# Substitutions in a nanobody against a LysR substrate-binding domain

The target is a LysR substrate-binding domain-containing protein from Bradymonadales.

Target sequence: MAAFNRGIENEILISNYARALHHREADIALRNFRPTDTKLVARKIRDERVHLYATPAYLECLGNPTTLGDLSRANYLGFNRAPDLREHLNSLGLTLTPLNFPVLTENHLMLWELVKQGAGNGLMMESVGDAEPGVQRVLSEIEPFLMPKWFVSRREVQTSRRVRVVFDMVWEGLGGGRG

Starting nanobody binder, numbered sequentially: QVQLQESGGGLVMTGGSLRLSCAVSGRTPSRVTMAWFRQAPGKEREFVSGMKNFSSSTYSADSVKDRFTISRDKTKNTVYLQMNSLKPEDTAVYYCAANEKYYLGIGTDPEDYDYWGQGTQVTVSS

Modelled complex:
Amino acid sequence: MAAFNRGIENEILISNYARALHHREADIALRNFRPTDTKLVARKIRDERVHLYATPAYLECLGNPTTLGDLSRANYLGFNRAPDLREHLNSLGLTLTPLNFPVLTENHLMLWELVKQGAGNGLMMESVGDAEPGVQRVLSEIEPFLMPKWFVSRREVQTSRRVRVVFDMVWEGLGGGRG
Amino acid sequence: QVQLQESGGGLVMTGGSLRLSCAVSGRTPSRVTMAWFRQAPGKEREFVSGMKNFSSSTYSADSVKDRFTISRDKTKNTVYLQMNSLKPEDTAVYYCAANEKYYLGIGTDPEDYDYWGQGTQVTVSS
Repeated sequence: MAAFNRGIENEILISNYARALHHREADIALRNFRPTDTKLVARKIRDERVHLYATPAYLECLGNPTTLGDLSRANYLGFNRAPDLREHLNSLGLTLTPLNFPVLTENHLMLWELVKQGAGNGLMMESVGDAEPGVQRVLSEIEPFLMPKWFVSRREVQTSRRVRVVFDMVWEGLGGGRG
Repeated sequence: QVQLQESGGGLVMTGGSLRLSCAVSGRTPSRVTMAWFRQAPGKEREFVSGMKNFSSSTYSADSVKDRFTISRDKTKNTVYLQMNSLKPEDTAVYYCAANEKYYLGIGTDPEDYDYWGQGTQVTVSS
């Protein structure tokens, strides 16, 4: 989940984790951008959809909001008080200020746990958030955010049977081929 | 419909500076994600620098991050690329591009962008 909030920076972190698991030699990575290194090859899997989620209990605490104005009173649990997220939500009709972002942390897992514990609204990929039984989408009528996913391998191993098998498994697991 | 027109390209000496302009019509610049791409002869378009919609945050490719700065002027509906310390490797056609999508972060692939200008040539001589 660390890749979720920072785009290019998150993709670098995911790649580093994959490399660490392979003792400083990573064959495969998932990234949120197409790499520019000529030693790497990439295939776009899809644009991942990202939604806001909250617990039903938190929404009840807000009075079961039904409008963008109603949701301007909520806490938002983002990567930090990033102007990008607040400004984006306000472009959709909310009136958020820095006071709506009570938690300042880079720990994405902690932010998601806070959402699951009813502390506020938070962003999560559709595949994770929709599968979490304790939360529901917030503002599901707005257009979701997008986060591109790229399957990346080293050029010298891209045709290996092992890489092809892993690609097929990842492709099916992420719903590749849907568009 | 968003329309983009680049200007400000030309010939410049190594170490020199140049400012490219992209006139934006059909939308105010803050409503679209704006990016500069470049294409050298025989190469694919590559991301140079961008500014996310509804944000003041900017992003730059590592090869230019200390030398190029993207900005916008809301009063003129114009996006700029200030290029300093130019090198022969910066020689390319520079394109302004835009999209209205809600990416987290910024798109660095040409296919992430729906609207393109015609391009302006920058040539850096020694």

All structures and binding changes here are computed predictions, not measurements.

## Ser55Asn/Tyr59His

A colleague thinks Ser55Asn/Tyr59His binds more poorly than the starting design. Is that so?

Prediction: Yes, more poorly. In CDR2, Ser55 packs against and hydrogen-bonds to the target's helical Asp84, while Tyr59 has no lasting contact. The mutant cannot be placed reliably, and neither substitution can be blamed individually.

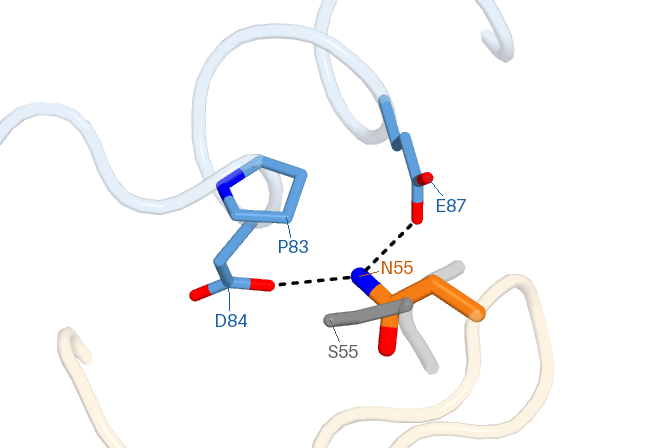
Ser55Asn near target Pro83, Asp84 and Glu87, with the old side chain gray, the new one orange and target residues blue. Dashes in these pictures mark polar contacts in a single prediction; some don't hold up in repeat predictions, and the text doesn't count them.

## Thr108Gly

What is the likely effect of Thr108Gly?

Prediction: Likely a gain in binding. Thr108 in CDR3 only grazes the target's loop residues Phe33 and Arg34, and glycine makes no persistent contact. The binder shifts, and its Ser56 gains a hydrogen bond to target Glu87. Glycine's flexibility may permit this resettling. The mutant becomes the working design.

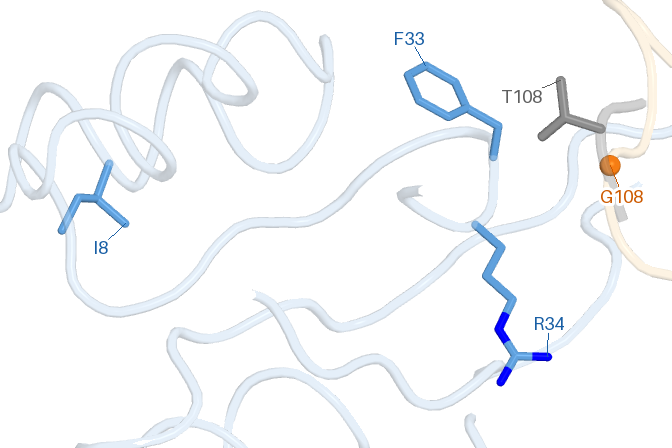
Thr108Gly near target Phe33 and Arg34.

## Tyr103Phe

If we introduce Tyr103Phe, should we expect improvement?

Prediction: No, expect a steep decline. Tyr103 in CDR3 hydrogen-bonds to target Asp47 and lies against that residue, Leu146 and Pro148. Phenylalanine lacks only the hydroxyl, yet no reliable pose emerges, suggesting that this group helps anchor the loop.

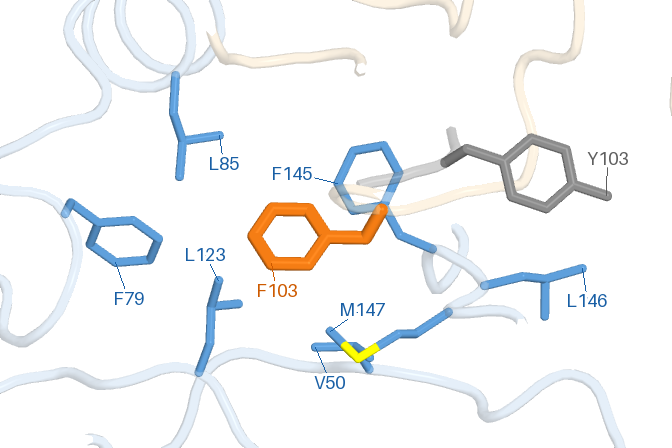
Tyr103Phe with target Val50, Phe145, Leu146 and Met147.

## Ser55Glu/Tyr102Asn

How does Ser55Glu/Tyr102Asn affect complex formation?

Prediction: Complex formation is strongly favoured. Position 55 trades a hydrogen bond to target Glu87 for one to His88, and rests against Asp84 despite their like charges. In CDR3, Tyr102 packs against target His88, Glu143 and Phe145. Asparagine keeps the Glu143 and Phe145 packing and the backbone pairing with Leu146, while adding hydrogen bonds to His88 and the backbone of Glu143 and Pro144.

The pose shifts, bringing binder Arg31 into hydrogen bonds with target His88 and Ser91. This richer polar network plausibly explains the gain, though credit belongs to the pair. Both substitutions enter the working design.

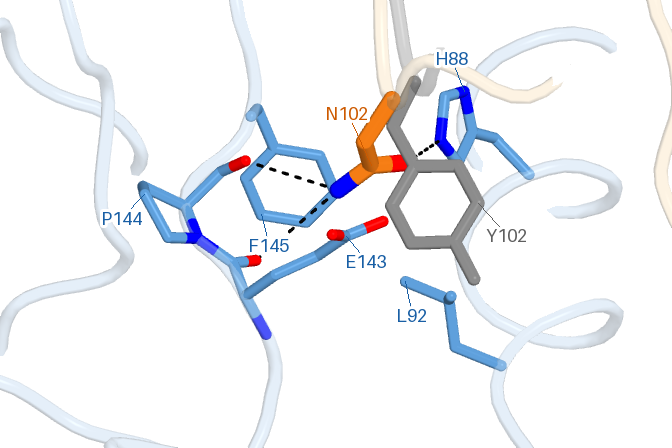
Tyr102Asn among target His88, Glu143, Pro144 and Phe145.

## Phe54Tyr/Glu55Ser

Does Phe54Tyr/Glu55Ser hold the target more firmly than the working design does?

Prediction: No, less firmly. Phe54 in CDR2 rests on target His88 and Ser91, and tyrosine adds Glu87 packing and a hydrogen bond to His88. Ser55 bonds to Glu87 instead of His88, and binder Arg31 and Lys52 also lose their His88 bonds. Thinning this network may outweigh relief of the repulsion with target Asp84.

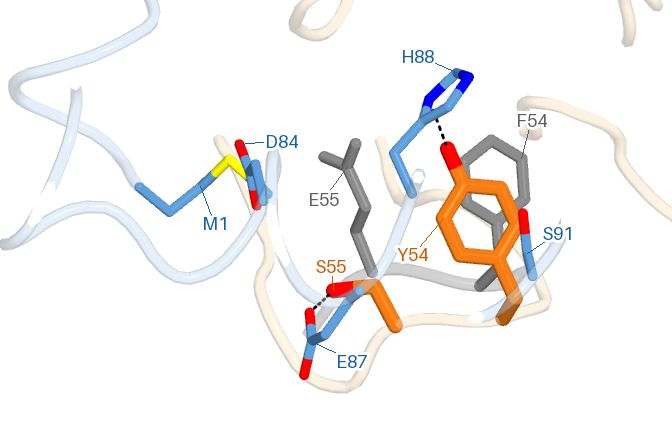
Phe54Tyr/Glu55Ser beside target Asp84, Glu87, His88 and Ser91.

## Asp109Ser

Is my colleague right that Asp109Ser binds more poorly than the working design?

Prediction: Yes, binding weakens. Asp109 in CDR3 forms salt bridges with target Arg34 and Lys44 and leans on Trp150. Serine retains only the Trp150 contact. Lost charge pairing may contribute, but this mutant cannot show that the charge is required.

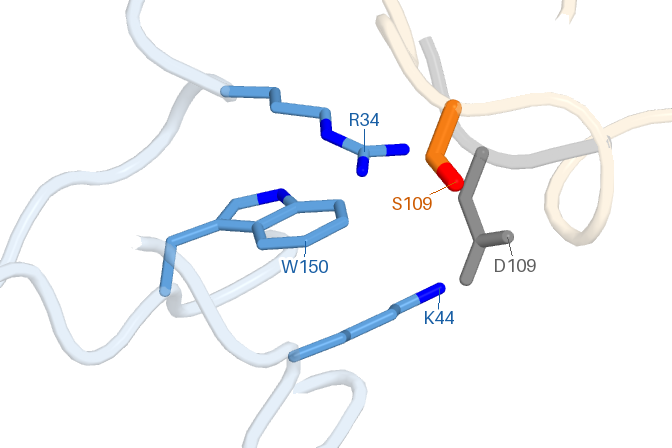
Asp109Ser with target Arg34, Lys44 and Trp150.

## Ser56Lys/Asp112Val

What should we expect from Ser56Lys/Asp112Val?

Prediction: Likely a large loss in binding. In CDR2, Ser56 hydrogen-bonds to target Glu87, whereas lysine merely rests against Ser91. In CDR3, Asp112 forms a salt bridge with target Lys44, which valine only brushes. The pose moves, and binder Arg31 leaves target Ser91 and Leu92. Either substitution could be responsible.

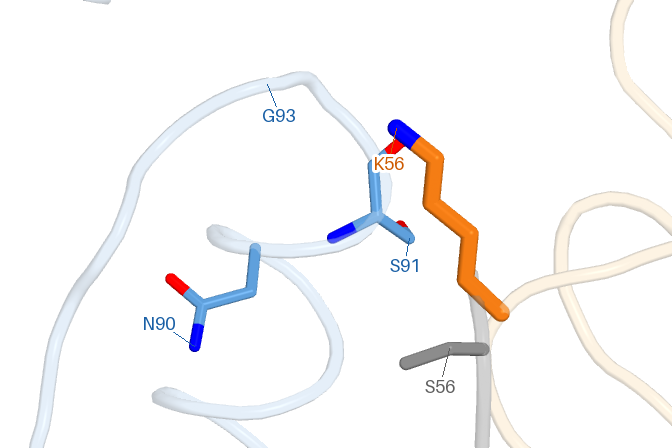
Ser56Lys near target Asn90 and Ser91, with the old binder overlaid on the new pose.

## Asp112Asn

Would Asp112Asn improve the binder?

Prediction: No, expect a sharp decline. Asparagine preserves aspartate's shape and removes a like-charge approach to target Asp47, but the salt bridge with target Lys44 becomes a neutral hydrogen bond. The negative charge itself appears important, which also fits the mutant carrying valine here.

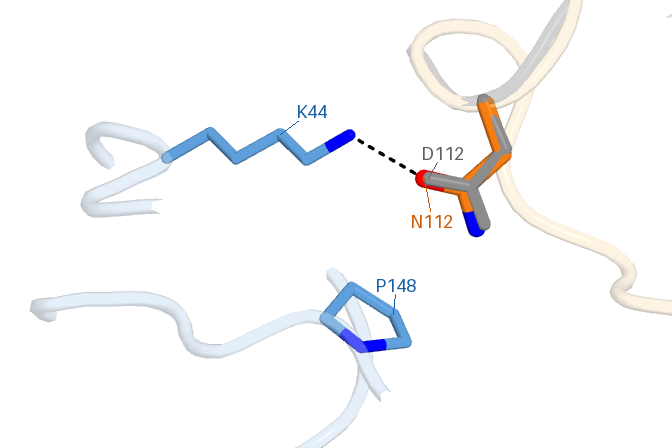
Asp112Asn near target Lys44 and Pro148, with the old binder overlaid on the new pose.

## Phe54Tyr/Asp109Gly

What does Phe54Tyr/Asp109Gly do to complex formation?

Prediction: It is essentially unaffected, so the working design stays. Tyr54 keeps the packing on target His88 and Ser91. Gly109 gives up the salt bridges and scarcely reaches target Arg34 and Trp150. Charge at 109 therefore seems dispensable in this combination, and the contacts do not explain why serine fares worse.

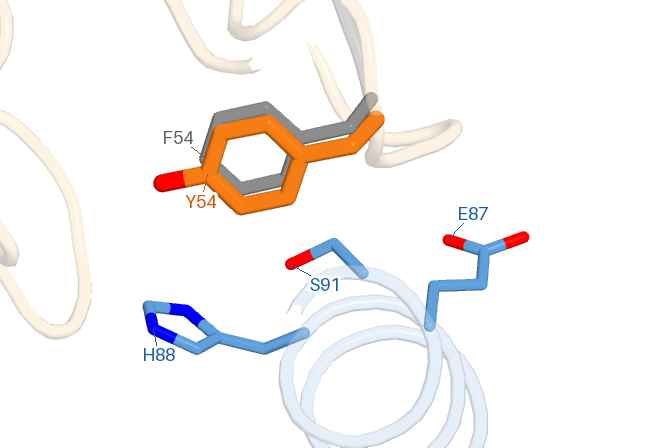
Phe54Tyr near target Glu87, His88 and Ser91.

## Phe54Tyr

Does Phe54Tyr alone leave the target more firmly bound?

Prediction: No, about as firmly. Either ring covers target His88 and Ser91, and the hydroxyl gains no bond here. Binder Lys52 loses its bond to His88, and Asp109 its bridge to target Lys44, without evident cost. This points to Glu55Ser as the likelier liability in Phe54Tyr/Glu55Ser.

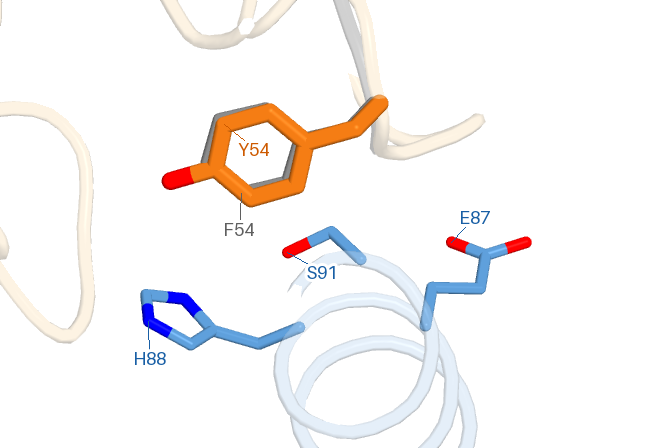
Phe54Tyr alone, beside target Glu87, His88 and Ser91.

## Phe54Tyr/Asn99Val

My colleague expects Phe54Tyr/Asn99Val to bind more poorly than the working design. Do you agree?

Prediction: Yes, more poorly. Tyr54 again covers target His88 and Ser91, and neither residue at CDR3 position 99 makes sustained target contact. Since Phe54Tyr alone is neutral, valine is the likely cause, perhaps through loop shape; the contacts offer no clear explanation.

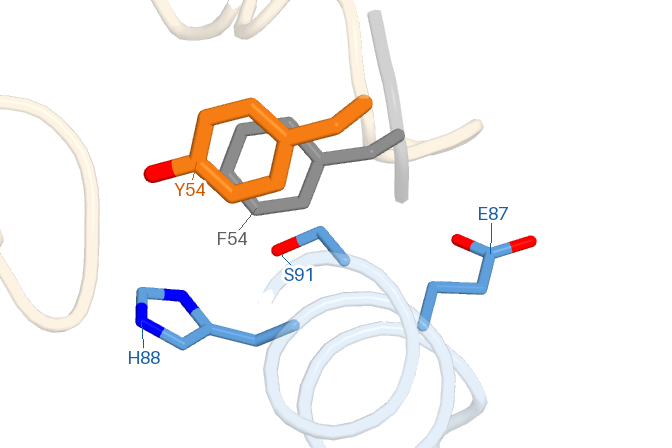
Phe54Tyr with target Glu87, His88 and Ser91.

## Glu100Asp

What is the likely effect of Glu100Asp?

Prediction: Likely a large loss in binding. Glu100 in CDR3 just grazes target Glu143, and the shorter aspartate has no stable contact. The binder shifts, Arg31 loses its packing on target Ser91 and Leu92, and binder Glu55 approaches the like-charged target Glu87. The effect seems indirect, since so little local contact is lost.

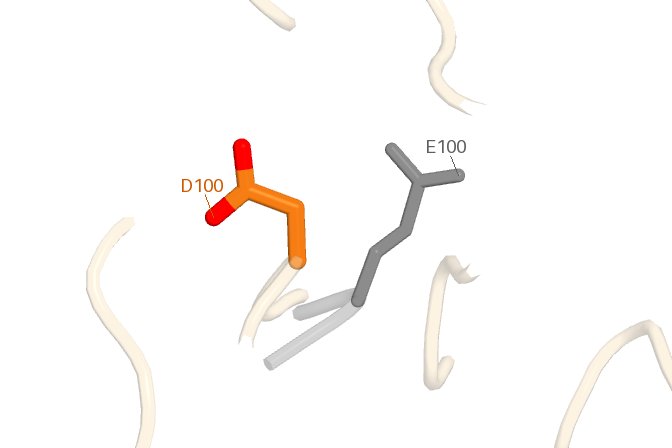
Glu100Asp, with no target residue close enough to draw.

## Phe54Tyr/Gly107Tyr

Should we expect Phe54Tyr/Gly107Tyr to improve the binder?

Prediction: No, expect no meaningful change. Tyr54 preserves the contacts with target His88 and Ser91. In CDR3, Gly107 has no regular partner, while tyrosine reaches target Asn32 and Pro148. The added packing brings no apparent benefit.

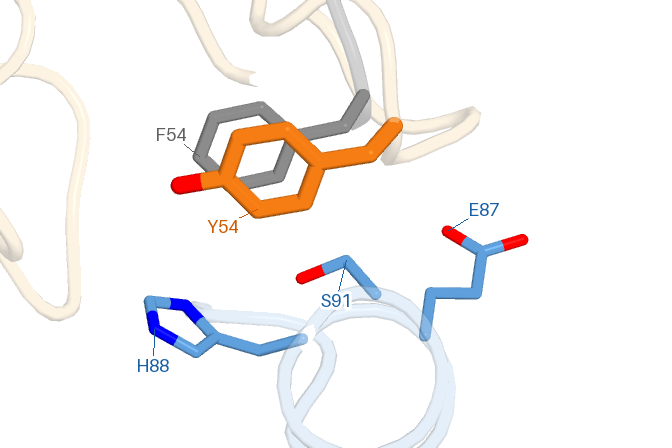
Phe54Tyr against target Glu87, His88 and Ser91.

## Gly107Tyr

How does Gly107Tyr alone affect complex formation?

Prediction: It is about unchanged. The new ring meets target Pro148, but the pose shifts and binder Leu104 loses contact with target Met147. Gains and losses may cancel, and the working design keeps glycine.

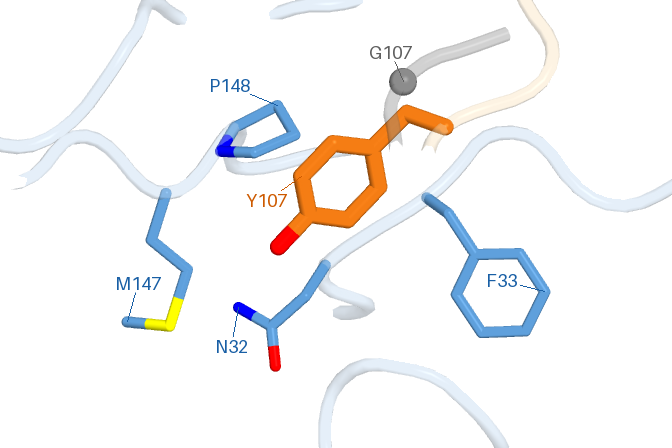
Gly107Tyr near target Asn32, Phe33, Met147 and Pro148.

## Glu100Tyr/Gly108Tyr

Is the target held more firmly with Glu100Tyr/Gly108Tyr?

Prediction: No, less firmly. Position 100 loses its faint contact with target Glu143, and position 108 skims target Phe33 instead of Arg34. The binder shifts, and its Arg31 leaves target Leu92. Neither ring finds substantial packing, though their effects cannot be separated.

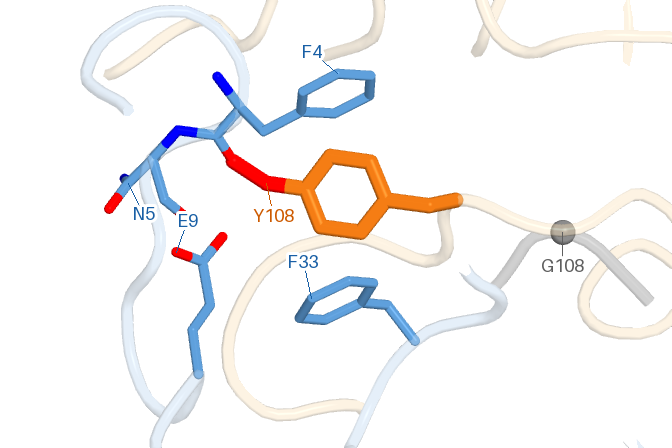
Gly108Tyr near target Phe4, Asn5, Glu9 and Phe33.

## Asn102Arg

Does Asn102Arg bind more poorly than the working design, as my colleague suspects?

Prediction: Yes, far more poorly. Arginine keeps the packing on target Glu143 and Phe145 and the backbone pairing with Leu146, but loses the hydrogen bonds to His88 and the Glu143 and Pro144 backbone. It forms no salt bridge with Glu143. A short amide seems better suited to this site.

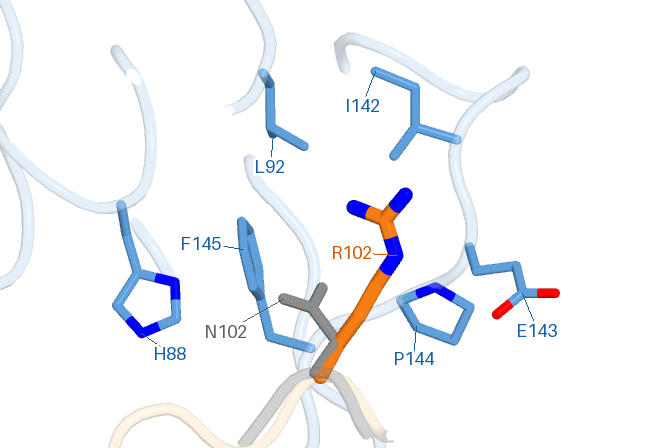
Asn102Arg among target His88, Glu143, Pro144 and Phe145.

## What this target wants

The best design carries Ser55Glu/Tyr102Asn/Thr108Gly and is predicted to bind far better than the start, with a confidently modelled interface.

Final sequence: QVQLQESGGGLVMTGGSLRLSCAVSGRTPSRVTMAWFRQAPGKEREFVSGMKNFESSTYSADSVKDRFTISRDKTKNTVYLQMNSLKPEDTAVYYCAANEKNYLGIGGDPEDYDYWGQGTQVTVSS

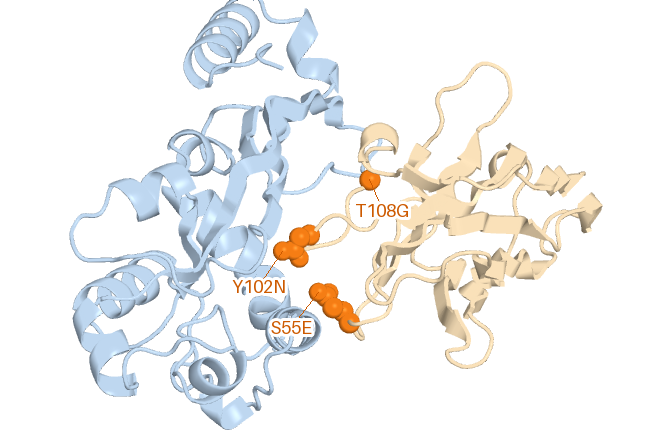
The final complex, with the target pale blue, the binder pale orange and side chains changed from the start as orange spheres.

Along the target's strands, the predictions favour a compact amide at binder position 102, a hydroxyl-bearing ring at 103 for target Asp47, and a negative charge at 112 for target Lys44. Binder Leu104, never varied, supplies hydrophobic packing on target Val50, Phe145 and Met147, and joins Asn102 in backbone bonding to target Leu146.

On the target's helical face from Asp84 to Leu92, they favour hydrogen-bonding partners, supplied by binder Arg31, Glu55, Ser56 and Ser57, with either phenylalanine or tyrosine at 54.

Within CDR3, they favour glycine at 108 and keeping Asn99, Glu100 and Asp109, although the last one's charge is not always needed. Above all, they argue against arginine at 102 and the seemingly conservative Tyr103Phe, Asp112Asn and Glu100Asp.